# Shaping an antibody Fv against a Sedimenticola glutaredoxin

The target is a glutaredoxin from Sedimenticola, a member of a family of small thiol redox proteins.

Target sequence: MQIELFSSPGCGRCGETAALLEELVLDLDRADIHWRLVDVIEELDYAVALGVLATPAIAIGGRLVHTGAPGRRRLRELIEEAGDG

The site centres on a helix running from L44 to L50, flanked by loop residues S8 to C11, V40, I41 and G51 to T55.

Starting Fv: VH: QVQLVQSGAEVKKPGASVKVSCKASGYTFDDFAISWVRQAPGQGIEWMGWIYPKYGVANYAQKVQGRVTMTTDRSTSTAYMDLRSLRSDDTAVYYCARNDLEIDSSGQLIFTMDVWGQGTTVTVSS VL: DVVMTQSPLSLPVTLGQPASISCRSSQSLVQSNGISLLNWFQQRPGQSPRRLIYKASTRASGVPDRFSGSGSGTDFTLKISRVEAEDVGFYYCMQTLQLPFTFGGGTKVEIK

Structure prediction before any mutation:
Amino acid sequence: MQIELFSSPGCGRCGETAALLEELVLDLDRADIHWRLVDVIEELDYAVALGVLATPAIAIGGRLVHTGAPGRRRLRELIEEAGDG
Amino acid sequence: QVQLVQSGAEVKKPGASVKVSCKASGYTFDDFAISWVRQAPGQGIEWMGWIYPKYGVANYAQKVQGRVTMTTDRSTSTAYMDLRSLRSDDTAVYYCARNDLEIDSSGQLIFTMDVWGQGTTVTVSS
Amino acid sequence: DVVMTQSPLSLPVTLGQPASISCRSSQSLVQSNGISLLNWFQQRPGQSPRRLIYKASTRASGVPDRFSGSGSGTDFTLKISRVEAEDVGFYYCMQTLQLPFTFGGGTKVEIK
Repeated sequence: MQIELFSSPGCGRCGETAALLEELVLDLDRADIHWRLVDVIEELDYAVALGVLATPAIAIGGRLVHTGAPGRRRLRELIEEAGDG
Repeated sequence: QVQLVQSGAEVKKPGASVKVSCKASGYTFDDFAISWVRQAPGQGIEWMGWIYPKYGVANYAQKVQGRVTMTTDRSTSTAYMDLRSLRSDDTAVYYCARNDLEIDSSGQLIFTMDVWGQGTTVTVSS
Repeated sequence: DVVMTQSPLSLPVTLGQPASISCRSSQSLVQSNGISLLNWFQQRPGQSPRRLIYKASTRASGVPDRFSGSGSGTDFTLKISRVEAEDVGFYYCMQTLQLPFTFGGGTKVEIK
């Protein structure tokens, strides 16, 4: 499972979302879960292709699943829902 | 100089498929997404989806999800829209449009359609 | 989906007189930086649409300065300061705040 957090310079909520995602992935402790930070300026074409219109945004398995900064419970739900497919 | 040239008019029967092409010139094809929109007779404009050529990833409007496939051929700078299981209410002029983009300092993507193809009339009749 | 509502549906105008077209969105299109994600397009008879205005008030290259956009949030206006014969056609607003991108129903401008 690949989780991608889309960020940009000046994004006020991106730092806290990254910290939350790192903490949650460590707590889940699954060898099959990987995540990366995506700078939308450096990977603009990829961000646009996924339909990212603002940051932060979260994609799982190459599909956009959330726009905005989710809470811990919502982020966990998104990860568990993606594991069903 | 920047141009989008679409394939010619199509007449189809219900249940058939249609594939519309959109050939780009005058710019770097890989750098811009291509939107597809349609305009039925006497109706407004409906966004169907877009595709970004570099990754080949498309996003479809819910209304056409499952019946449409958008692809590109990067070697010919051509985008394609394939609409399946045609119904009479798919009769429309179909446009491709290049998506221009800028990013503001807050991370907002400011998106518009700056160049449009000439349109392709698709008529679905029994 | 964001619903875009235009008024009037038909706008007969006298040559040389101003015209004003309204567009209203079902939710705010403004971001925290003050940018409104609203576009205006012109479609002349028998032609494809062309971009007139983006970011609510920024004129696209090659668009005459008699066209202007204003508004923020949910209420937007396209103005033509002095209508010319070539301005006949349909005008559409479009939002790009979220997918799917959605258009207003259009306003037909015609000379009376």

Antibody residues carry H: or L: for the heavy or light chain and are numbered sequentially along each; target residues have no prefix. All structures and binding changes here are computational predictions, not experimental observations. Each candidate is compared with the parent sequence, the best design up to that point.

## H:S106→I

H:S106→I, in CDR-H3, is predicted to be neutral. The starting Fv has no reliable placement on the target, and adding this hydrophobic side chain does not supply one.

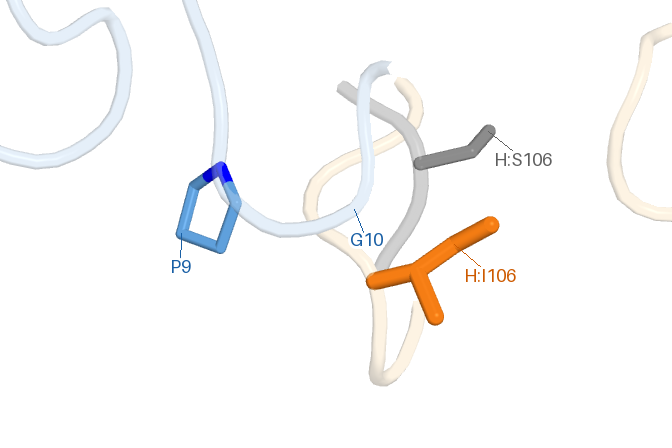
H:S106→I near P9 and G10, with the old binder overlaid on the new pose; old side chains are gray, new ones orange and target residues blue. Dashes in these pictures mark polar contacts in a single prediction; the discussion ignores those that don't recur across predictions.

## H:Y52→I

In CDR-H2, H:Y52→I is also predicted to be neutral. Neither the aromatic nor the aliphatic version docks convincingly, so we learn little about this position.

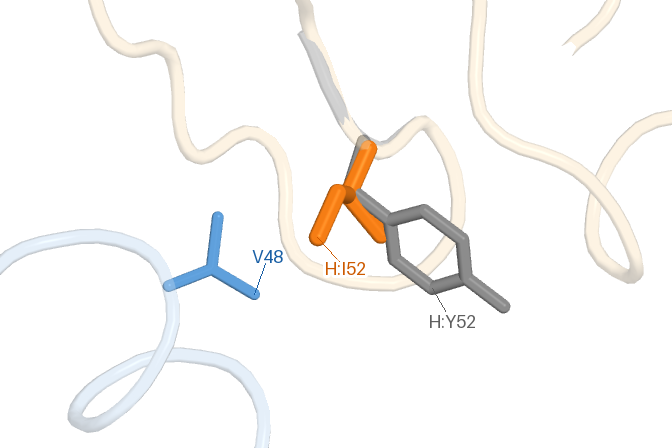
H:Y52→I near V48, with the old binder overlaid on the new pose.

## H:S105→K

Back in CDR-H3, H:S105→K is predicted to be tolerated. The added positive charge leaves the placement just as uncertain.

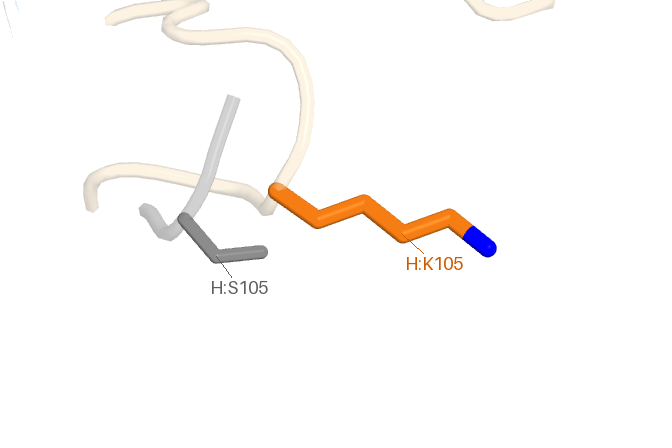
H:S105→K, with no target residue close enough to draw.

## H:S105→I

The hydrophobic alternative, H:S105→I, is predicted to be neutral too. There is still no dependable interface to interpret, and the starting Fv remains the parent sequence.

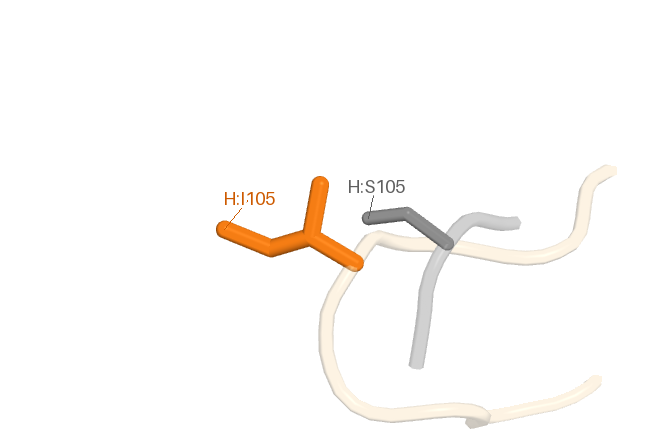
H:S105→I, with no target residue within drawing range.

## H:L101→V

Shortening a CDR-H3 side chain with H:L101→V is predicted to be beneficial. The Fv now takes up a credible pose, with the valine against L44 and V48, a turn apart on the target helix. Valine keeps leucine's hydrophobic character with less reach, which probably lets the loop sit closer. This swap is carried forward.

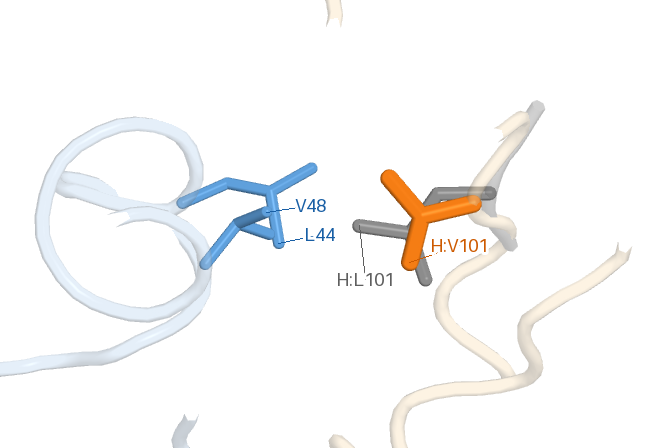
H:L101→V beside L44 and V48.

## H:V101→M

The next candidate, H:V101→M, is predicted to be deleterious. The valine's fit against L44 and V48 gives way to an uncertain pose. Methionine and leucine are both nonpolar but longer than valine, suggesting that space is limited here.

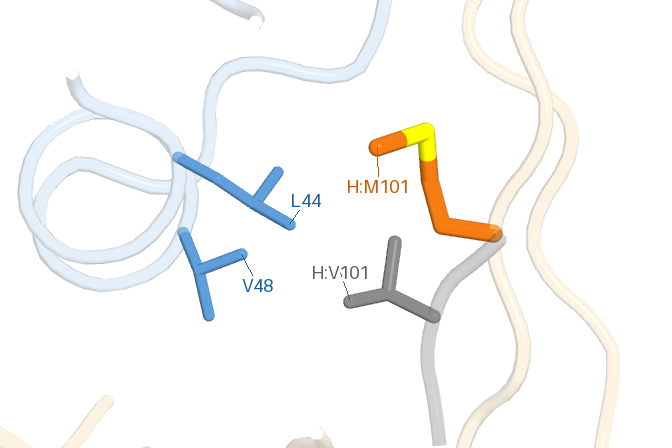
H:V101→M with L44 and V48.

## H:A33→T

In CDR-H1, H:A33→T is predicted to be damaging. The alanine only grazes V48, yet with threonine the docking becomes unreliable. There may be no room for a branched, polar group so near the helix, and alanine stays.

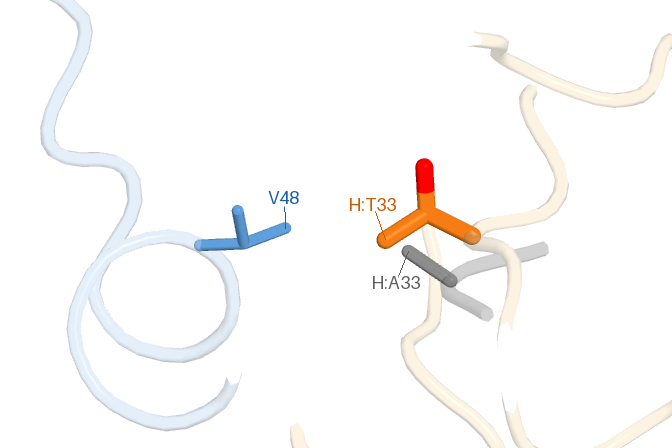
H:A33→T next to V48.

## H:F111→Y

Adding a hydroxyl in CDR-H3 through H:F111→Y is predicted to be advantageous. Tyrosine preserves the phenylalanine's contacts with V48 and L53 and adds a hydrogen bond to the V52 backbone. Elsewhere, H:W50 comes to rest on G51, and H:L109 on V52. The ring seems to suit the nonpolar surface while its hydroxyl finds exposed main chain just past the helix. The tyrosine joins the parent sequence.

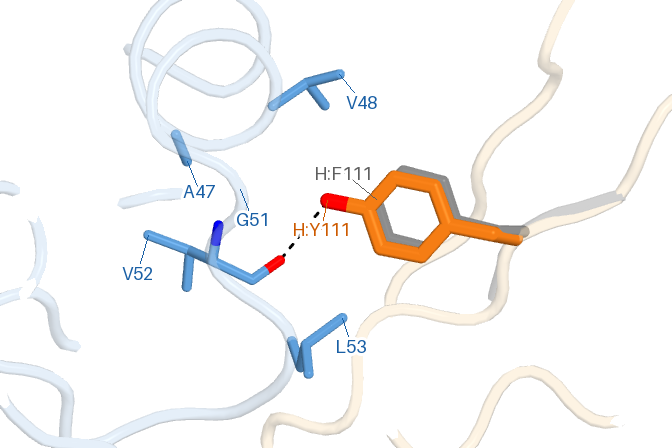
H:F111→Y among A47, V48, G51, V52 and L53.

## H:Y55→W and H:I103→K

Together, H:Y55→W in CDR-H2 and H:I103→K in CDR-H3 are predicted to be strongly deleterious. In the parent sequence, H:Y55 lies across D45, Y46 and A49 and hydrogen-bonds to D45, while H:I103 covers V40 and I41. The candidate has no trustworthy pose. Tryptophan is bulkier and lacks the hydroxyl, and lysine brings charge to a greasy patch; either or both could be responsible.

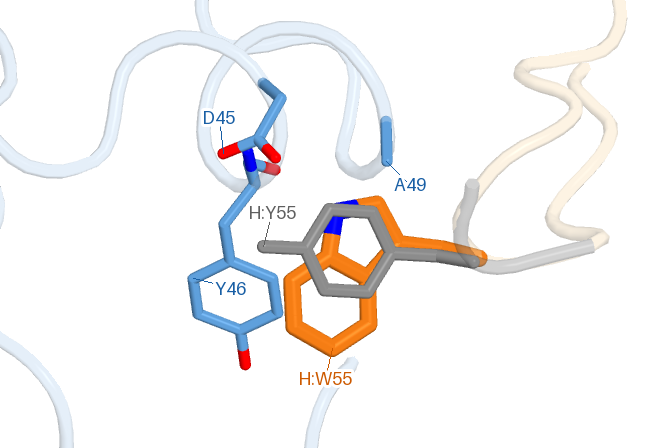
H:Y55→W, one of the paired swaps, with D45, Y46 and A49.

## H:G107→R

In CDR-H3, H:G107→R is predicted to be severely damaging. Arginine retains the glycine's main-chain hydrogen bond with T55, adds another to the T55 backbone, and leans on C11 and T55. These contacts do not explain the loss. Perhaps the loop needs a backbone shape that glycine adopts more easily, so the glycine is kept.

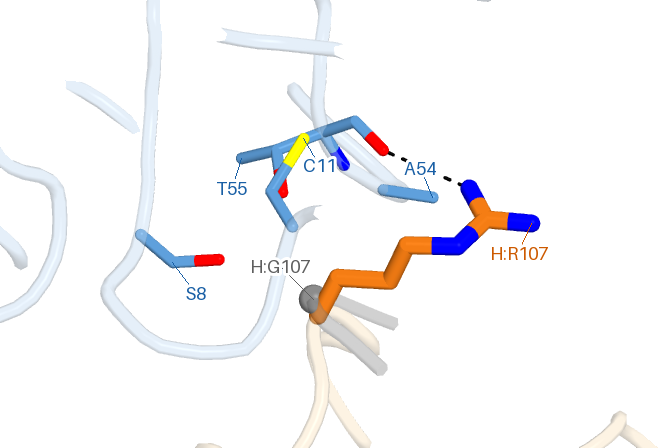
H:G107→R near S8, C11, A54 and T55.

## H:N59→I and H:S105→N

The pair H:N59→I and H:S105→N is predicted to be beneficial. In CDR-H2, position 59 gives up a hydrogen bond to the A49 backbone for nonpolar contact with L50. Position 105 merely brushes P9 and G10, before and after. The isoleucine–leucine contact is an appealing explanation, but neither swap is tested alone, so neither can take the credit. Both enter the parent sequence.

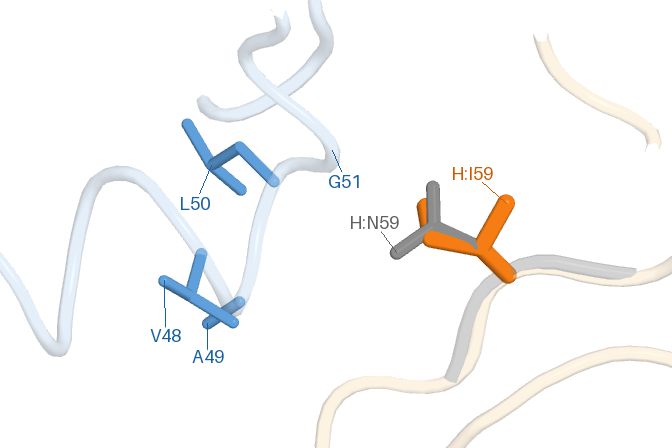
H:N59→I, one of the paired swaps, with V48, A49, L50 and G51.

## H:Y55→P

H:Y55→P is predicted to be strongly damaging. Proline hardly reaches A49, abandoning the tyrosine's coverage of the helix and its hydrogen bond to D45. The salt bridge from H:K54 to D45 and the contact of H:V101 with V48 also disappear, although H:L109 picks up V40. Losing the aromatic ring while constraining the backbone probably disturbs how CDR-H2 sits.

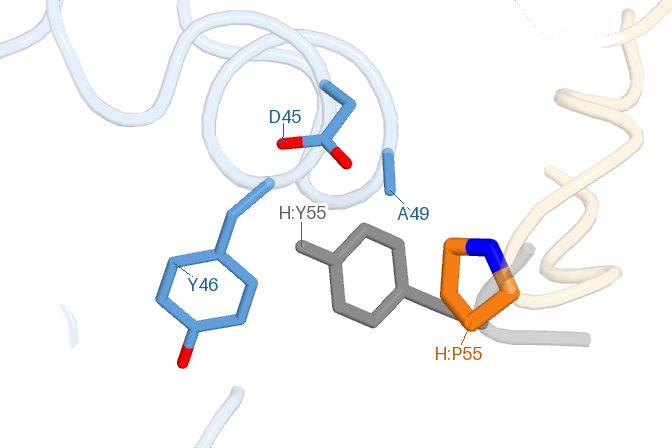
H:Y55→P facing D45, Y46 and A49.

## H:V101→T

H:V101→T is predicted to be tolerated. Threonine keeps the contact with V48 but loses L44. It is nearly valine's shape, with a hydroxyl replacing a methyl, so compact size appears to matter more here than strict hydrophobicity. With no gain, the parent sequence keeps valine.

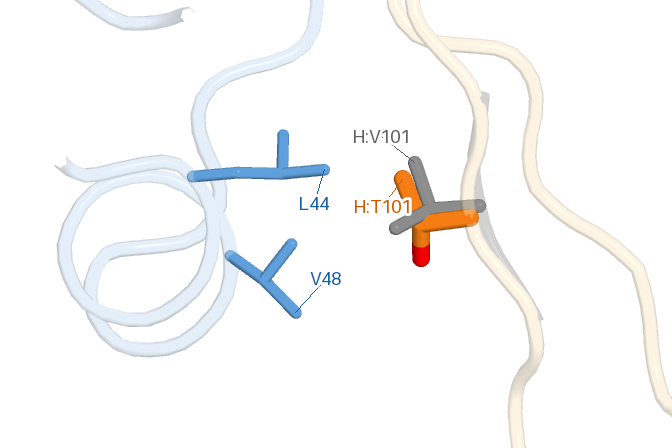
H:V101→T alongside L44 and V48.

## H:V101→L and H:L109→I

Combining H:V101→L with H:L109→I is predicted to be highly deleterious. Beforehand, H:V101 meets L44 and V48, while H:L109 nestles against L44, V52 and L53 and shares a main-chain hydrogen bond with L53. Afterwards the Fv cannot be placed reliably. Leucine at 101 also accompanied the uncertain starting pose, making it a suspect, but the effect of isoleucine at 109 cannot be separated out.

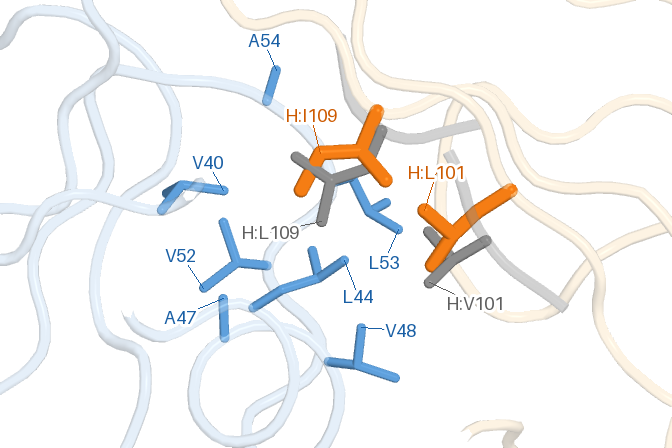
H:V101→L and H:L109→I with V40, L44, A47, V48, V52, L53 and A54.

## H:Y52→H

In CDR-H2, H:Y52→H is predicted to be advantageous. Histidine maintains the tyrosine's contacts with D45, V48 and A49 and adds a hydrogen bond to D45, while H:Y55 loses its own bond to that residue. H:K54 now lies against D45, and H:L109 reaches V40. The smaller ring plausibly places a donor well for the carboxylate, and the gain comes despite H:D31 bringing a like charge near D45. Histidine is carried forward.

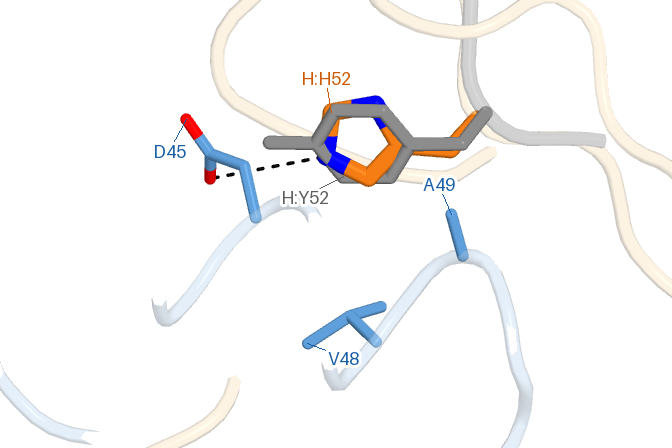
H:Y52→H with D45, V48 and A49.

## H:S106→I in the current parent sequence

Tried again in a docked Fv, H:S106→I is predicted to be neutral. Serine and isoleucine both just skim G10, C11 and T55, suggesting a peripheral position where extra hydrophobic bulk has little to grip. Serine stays.

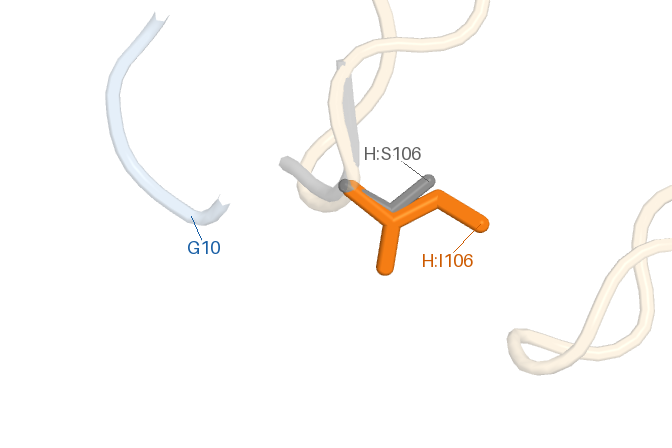
H:S106→I near G10.

## What this target wants from a binder

The best design carries H:Y52→H, H:N59→I, H:L101→V, H:S105→N and H:F111→Y. It is predicted to be far better than the start, with a confidently modelled interface built from the heavy chain.

Final Fv: VH: QVQLVQSGAEVKKPGASVKVSCKASGYTFDDFAISWVRQAPGQGIEWMGWIHPKYGVAIYAQKVQGRVTMTTDRSTSTAYMDLRSLRSDDTAVYYCARNDVEIDNSGQLIYTMDVWGQGTTVTVSS VL: DVVMTQSPLSLPVTLGQPASISCRSSQSLVQSNGISLLNWFQQRPGQSPRRLIYKASTRASGVPDRFSGSGSGTDFTLKISRVEAEDVGFYYCMQTLQLPFTFGGGTKVEIK

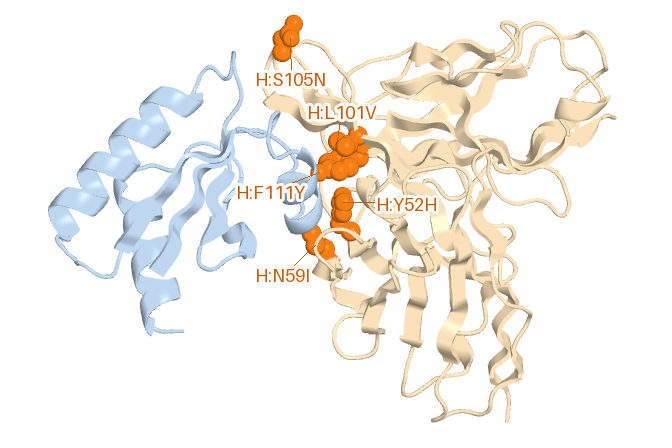
The whole final complex, with the target pale blue, the binder pale orange and side chains that differ from the start as orange spheres.

The predictions favor close nonpolar coverage of the helix, with polar partners for D45. Position H:101 wants a compact, β-branched side chain by L44 and V48. In CDR-H2, H:H52 hydrogen-bonds to D45 and H:K54 forms a salt bridge with it, while the aromatic H:Y55 spans D45, Y46 and A49. H:W50 covers V48 and G51 and bonds to the V48 backbone, and the aliphatic H:V57 and H:I59 meet A49 and L50.

Beyond the helix, the models favor hydrogen bonds to exposed backbone: H:Y111 to V52, H:Q108 and H:L109 to L53, and H:G107 to T55. Hydrophobic H:I103 and H:L109 cover V40, and H:L109 and H:Y111 shield L53. Positions H:105 and H:106 appear to contribute little directly.

The predictions argue against longer side chains at H:101, threonine at H:33, proline at H:55 and arginine in place of H:G107. Tryptophan at H:55, lysine at H:103 and isoleucine at H:109 also warrant caution, though each appears only in a paired swap.